Side-chain swaps in a minibinder against dihydrofolate reductase

The starting design was a helical minibinder of 76 residues that lay against its target, dihydrofolate reductase, mainly through its second and fourth helices. All structures and outcomes described here were computed, and none was tested experimentally.

Target sequence: MKKSLPLSLIAALAQNRVIGVDNSMPWHLPGDFKFFKATTLGKPIIMGRKTWDSLGRPLPGRLNIVVSRQTGLVLEGAEVYPSLEAAVARAEEWALEQGASELMLIGGAQLYSQGLEQADRLYLTRVALSPEGDAWFPEFDEQQWKRVSEVPNPPEGDKPAYSFEVWERR

Starting design: MLQEKIIKALKEYEKEFYANVDGEPSEDELYEFLNDMFREVLKEFSKEAVKKALKDNPEKFDEDYEEFFFYKFLYQ

In silico complex, binder last:
Amino acid sequence: MKKSLPLSLIAALAQNRVIGVDNSMPWHLPGDFKFFKATTLGKPIIMGRKTWDSLGRPLPGRLNIVVSRQTGLVLEGAEVYPSLEAAVARAEEWALEQGASELMLIGGAQLYSQGLEQADRLYLTRVALSPEGDAWFPEFDEQQWKRVSEVPNPPEGDKPAYSFEVWERR
Amino acid sequence: MLQEKIIKALKEYEKEFYANVDGEPSEDELYEFLNDMFREVLKEFSKEAVKKALKDNPEKFDEDYEEFFFYKFLYQ
């Protein structure tokens, strides 16, 4: 489906692509939260039902869109659509009206896999760890993607090194 | 009540934090505090109980409490 605004994925992932274990991140990086909030604020955010259930209420200052095939589902403070394609179409409509520059897909793992094929931009926090996990960011072909920004952060105390990366589809 | 115990614990940490801050904390100071506070609270209370306490009492805490807790401890 063609869109006029970029679809962007945002994720924090370890070297082994783990993004979570038991519904939490296996690292403590307050700077990554700051990056997540700053990058998504004022934009439409698209998430799966599991991610929404973990929230329990909408993230403020962002249009919250949930992808779920459950018919008749009503989530207070969110808009529900039956497919990623429908969610992206709605996100774009809202973004164009509000002047947002991009559509943000915030997870989880299943939705990242679906969205990667359509994605135009990746905001990745690369954490210098390789923990055990039960959720992963999908592999992507780095020949088809160009890293256009990297901001490294050295290790500090018990916090691992990490880098903020922006990738764009070639 | 479980929620009242959780709220009391969070408010005690908050009180100590602001007693040691001259003026407004920076965002970095706030997010380090939230990380440390929630990590300590989770030694005693489950993630589900803390989530519920924050969700049910939004007027008692800054918006960043709930979003930070989601992002660090519930996201994925």

The binder's Tyr31 and Phe68 covered target Pro30 and Phe33, while its Phe70, Tyr71 and Tyr75 reached a largely nonpolar region that included Met25, Phe36, Leu55 and Ile106. Around them, binder Asp28, Glu32, Asp64, Glu66 and Glu67 formed salt bridges with target Lys34, Lys159, Lys37, Arg57 and Arg62, respectively. Each design was made from, and compared with, the best one so far, termed the baseline.

The first swap, N35L, replaced a second-helix asparagine that hydrogen-bonded to target His28 and rested against it and Pro30. The modelled interaction got weaker. No reliable pose emerged, perhaps because leucine, though similar in size, cannot supply the amide's hydrogen bond.

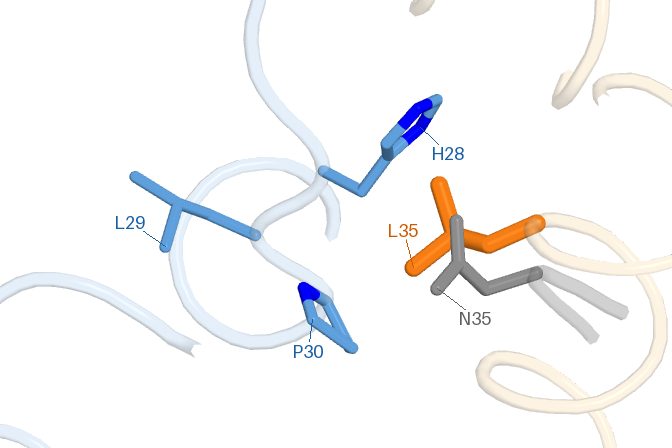
N35L beside target His28, Leu29 and Pro30, with the old side chain gray, the new one orange and target residues blue. The close-ups each come from a single predicted structure, whose polar contacts are dashed; the text goes by what most predictions agree on, which may be fewer bonds.

E63I, in the fourth helix, changed a glutamate that only grazed target Pro60. This design scored below the baseline. Its placement was uncertain, and so marginal a contact offered little explanation.

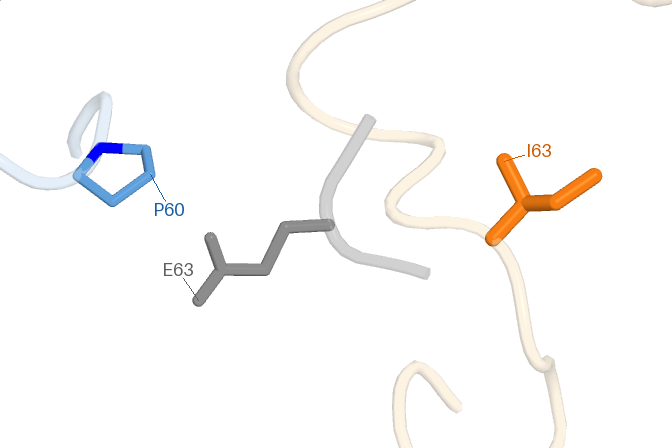
E63I laid onto the earlier design's pose, near target Pro60.

E67Y put tyrosine in place of the fourth-helix glutamate that paired with target Arg62 and lay against Phe33 and Leu59. The result was a predicted loss. The binder had no dependable pose, plausibly because a neutral ring could not replace the salt bridge.

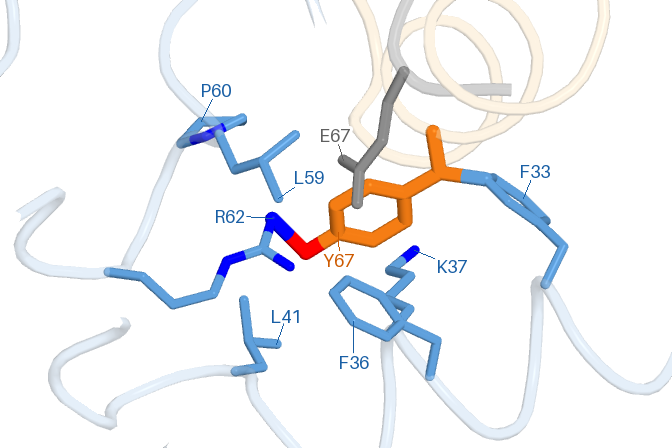
E67Y with target Phe33, Leu59 and Arg62.

E63D shortened the glutamate beside target Pro60 while preserving its charge. The swap was computed to be favorable and entered the baseline. Asp63 made no lasting contact; elsewhere, the backbone of binder Phe73 gained a hydrogen bond to target Ser54, and binder Lys72 lost one to the backbone of target Trp27. A short acid may suit this peripheral site better than a longer or nonpolar residue, although the contacts did not show why.

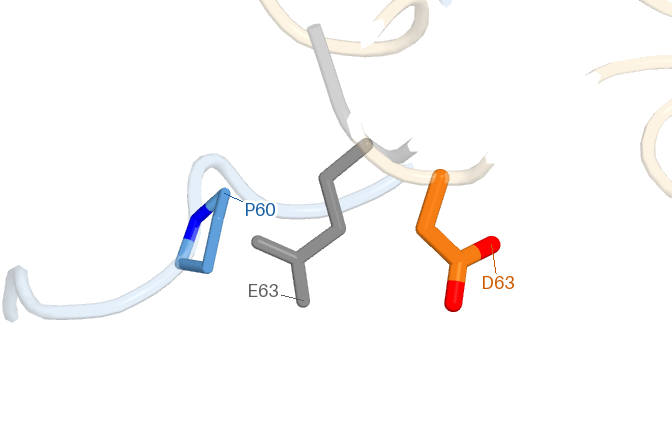
E63D near target Pro60.

E67F introduced phenylalanine where the glutamate now touched target Phe33, Lys37 and Leu59 and still paired with Arg62. A large predicted loss followed. The design could not be placed reliably, again suggesting that a ring was no substitute for the charge, despite the nonpolar neighbors.

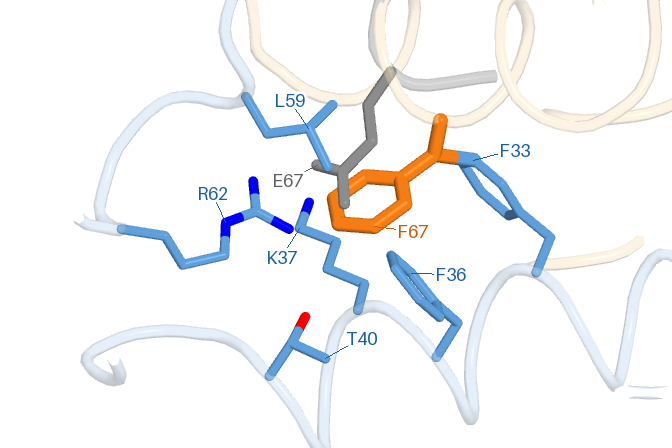
E67F among target Phe33, Lys37, Leu59 and Arg62.

Y71N exchanged a fourth-helix tyrosine that hydrogen-bonded to target Asp32 and nestled among Met25, Asp32, Phe33 and Phe36. It was predicted to weaken binding greatly. No clear pose remained, probably because asparagine was too small and polar to fill the ring's place.

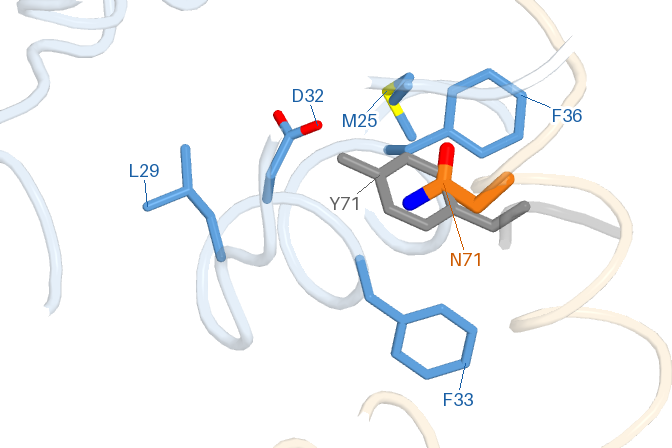
Y71N with target Met25, Asp32, Phe33 and Phe36.

E67R reversed the charge of the glutamate paired with target Arg62. The design scored far below the baseline. Its position was unresolved, and repulsion from Arg62 was a likely contributor. All three replacements had removed the carboxylate and added bulk, either of which could have mattered.

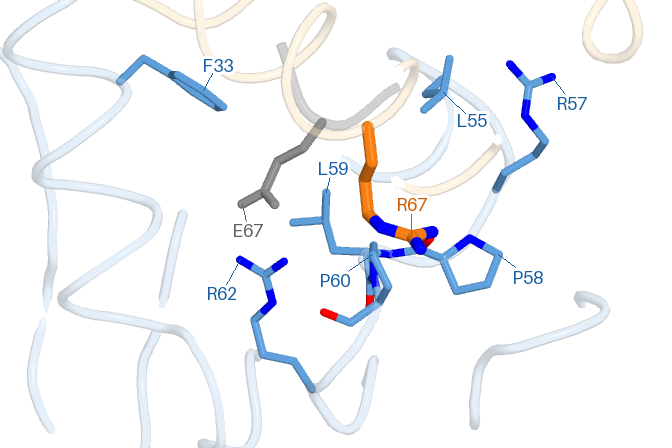
E67R laid onto the earlier design's pose, with target Phe33, Arg57, Leu59 and Arg62.

F70W enlarged a fourth-helix ring that contacted target Leu55, Leu59 and Ile106. The modelled interaction got stronger, and this design became the baseline. Trp70 kept both leucines, left Ile106, and reached target Phe36 and Ser54, hydrogen-bonding to the serine, while binder Lys72 lost its hydrogen bond to target His28. The indole probably suited this site by combining a broad nonpolar face with a hydrogen-bond donor.

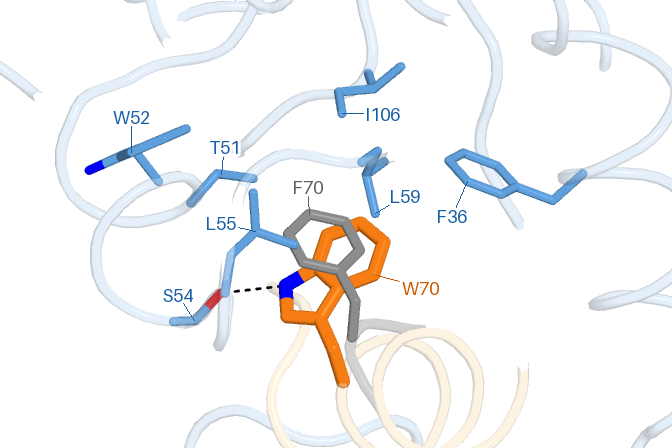
F70W among target Phe36, Ser54, Leu55, Leu59 and Ile106.

The next design combined E27W, at a second-helix glutamate that brushed target Lys34, with W70L, at the tryptophan contacting target Phe36, Ser54, Leu55 and Leu59. The pair was computed to be highly unfavorable. It gave no trustworthy pose. Losing the indole's surface and hydrogen bond was a plausible cause, but neither swap was tried alone.

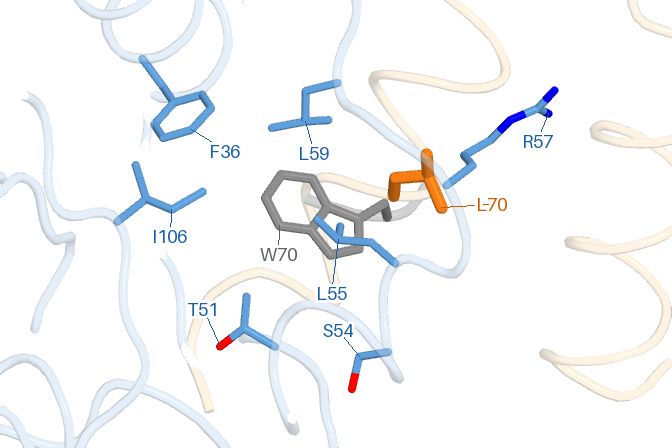
W70L with target Phe36, Ser54, Leu55 and Leu59.

K47Y replaced a third-helix lysine that hydrogen-bonded to target Ser24 and the backbone of Asp22. It was predicted to weaken binding. Tyr47 bonded instead to the backbone of target Ser54, as did binder Lys51, which also met target Leu55; binder Lys55 lost contact with target Gly56. The new contacts apparently did not make up for releasing the target loop around Asp22.

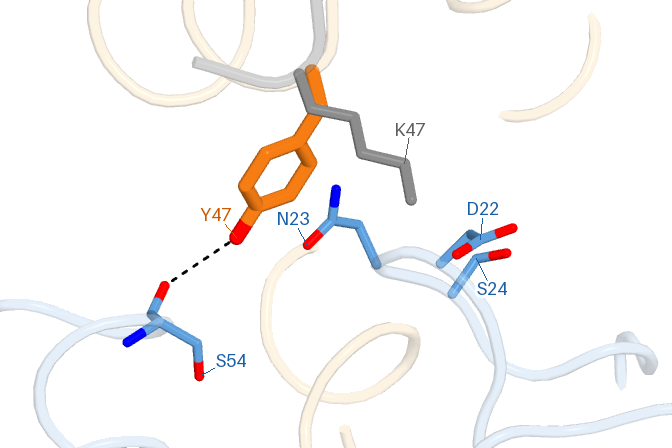
K47Y with target Asp22, Asn23, Ser24 and Ser54.

Y31F removed the hydroxyl from a second-helix tyrosine lying across target Pro30, Phe33 and Lys34. The modelled interaction became much weaker, and no pose could be assigned with confidence. The hydroxyl seemed to matter, but it had shown no hydrogen bond to the target, so the contacts left the result unexplained.

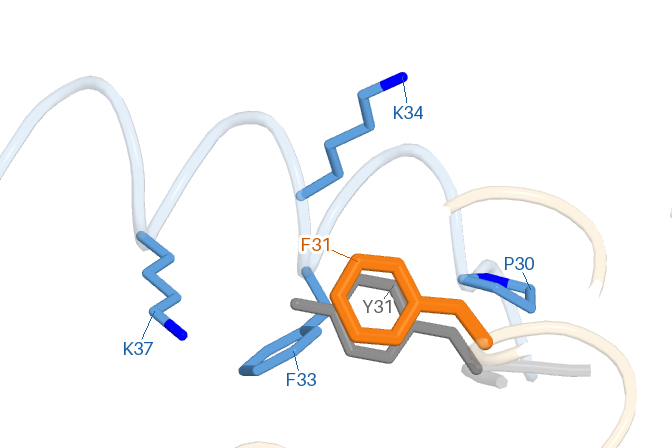
Y31F against target Pro30, Phe33 and Lys34.

K72T substituted threonine for a fourth-helix lysine that leaned on target His28 and shared a backbone hydrogen bond with Met25. This brought a large predicted gain and was carried forward. Thr72 stayed against His28, and its backbone now bonded to that histidine instead of Met25. Binder Lys51 also gained a hydrogen bond to the backbone of target Ser54. A short, neutral side chain may have let the helix settle more comfortably against the His28 loop.

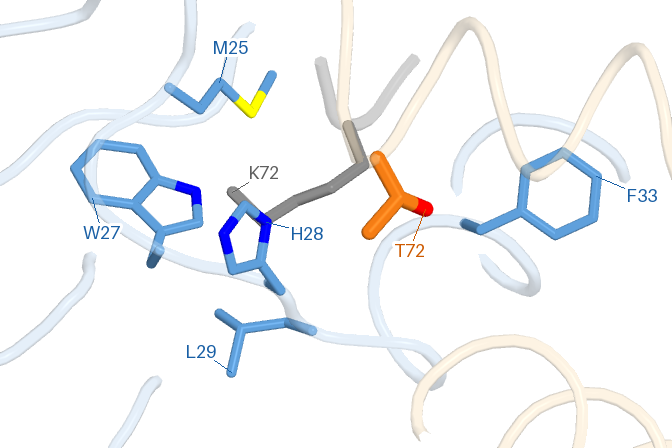
K72T beside target Met25, Trp27 and His28.

Y71F took the hydroxyl from the tyrosine that hydrogen-bonded to target Asp32 and touched Asp32, Phe33 and Phe36. The design scored about level with the baseline, which kept Tyr71. Phe71 retained the packing without the hydrogen bond, and binder Tyr75 gained contact with target Phe36. Together with Y71N, this suggested that the ring mattered more than its hydroxyl.

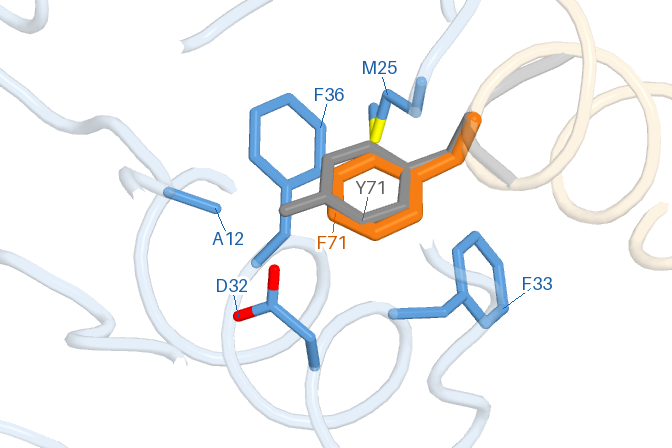
Y71F with target Asp32, Phe33 and Phe36.

F73Y and Y75R were made together. Phe73, in the fourth helix, rested on target His28; Tyr75, in the terminal loop, contacted target Met25, Thr51 and Ile106 and hydrogen-bonded to Tyr112 and the Ile106 backbone. The design scored above the baseline and replaced it. Tyr73 remained on His28, whereas Arg75 only skimmed target Ala12, Ser54 and Tyr112. Binder Gln76 now lay against target Ser54 and bonded through its backbone to Thr51 and Ser54, while binder Arg39 lost a salt bridge to target Asp158. The new hold of the tail may have outweighed these losses, but neither swap could be credited separately.

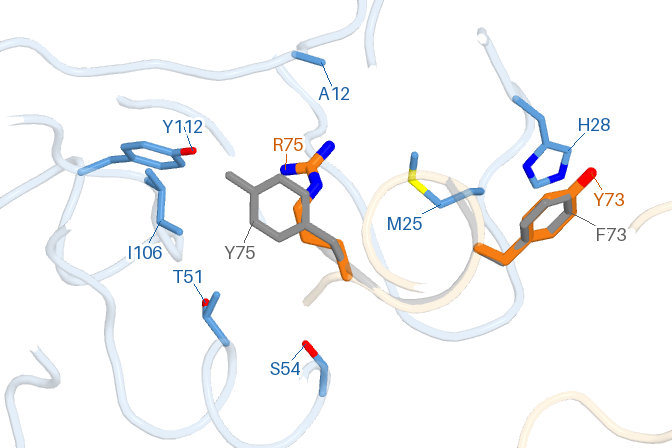
F73Y and Y75R with target Met25, His28, Thr51, Ser54, Ile106 and Tyr112.

Y31H placed histidine where tyrosine covered target Pro30, Phe33 and Lys34. The swap was computed to be unfavorable. His31 kept Phe33 and Lys34 but lost Pro30. Binder Glu27 gained contact with target Lys34 and binder Lys47 bonded to the backbone of target Asn23, while binder Gln76 lost its hydrogen bond to target Ser54. Considered alongside Y31F, the position seemed to need both the reach and the polar tip of tyrosine.

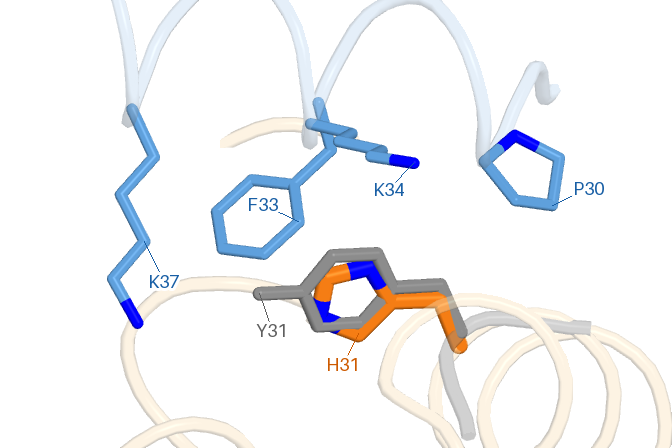
Y31H against target Pro30, Phe33 and Lys34.

The best design overall carried E63D, F70W, K72T, F73Y and Y75R. It scored far above the starting design, and its interface was predicted with confidence.

Final design: MLQEKIIKALKEYEKEFYANVDGEPSEDELYEFLNDMFREVLKEFSKEAVKKALKDNPEKFDDDYEEFFWYTYLRQ

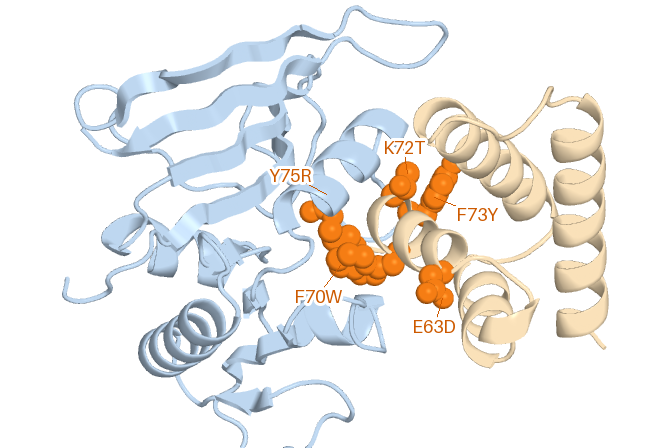
The whole final complex, with the target pale blue, the binder pale orange and the side chains that differ from the start as orange spheres.

The predictions favored a binder with an aromatic center and an acidic rim. At the center, they preferred tyrosine at position 31, beside Phe68 on target Pro30 and Phe33; tryptophan at 70, against target Phe36, Ser54, Leu55 and Leu59; and tyrosine or phenylalanine at 71, against target Phe33 and Phe36. At the rim, they favored glutamate at 67 opposite target Arg62 and aspartate at the peripheral position 63. The salt bridges of binder Asp28, Glu32, Asp64 and Glu66 were present in the final design but were never probed. Threonine was strongly preferred to lysine at 72, next to target His28, and binder Tyr73 and Arg75 were supported only as a pair. The predictions argued against aromatic or positive residues at 67, a small polar residue at 71, isoleucine at 63, phenylalanine or histidine at 31, and trading the hydrogen bonds of binder Asn35 and Lys47 for more hydrophobic side chains.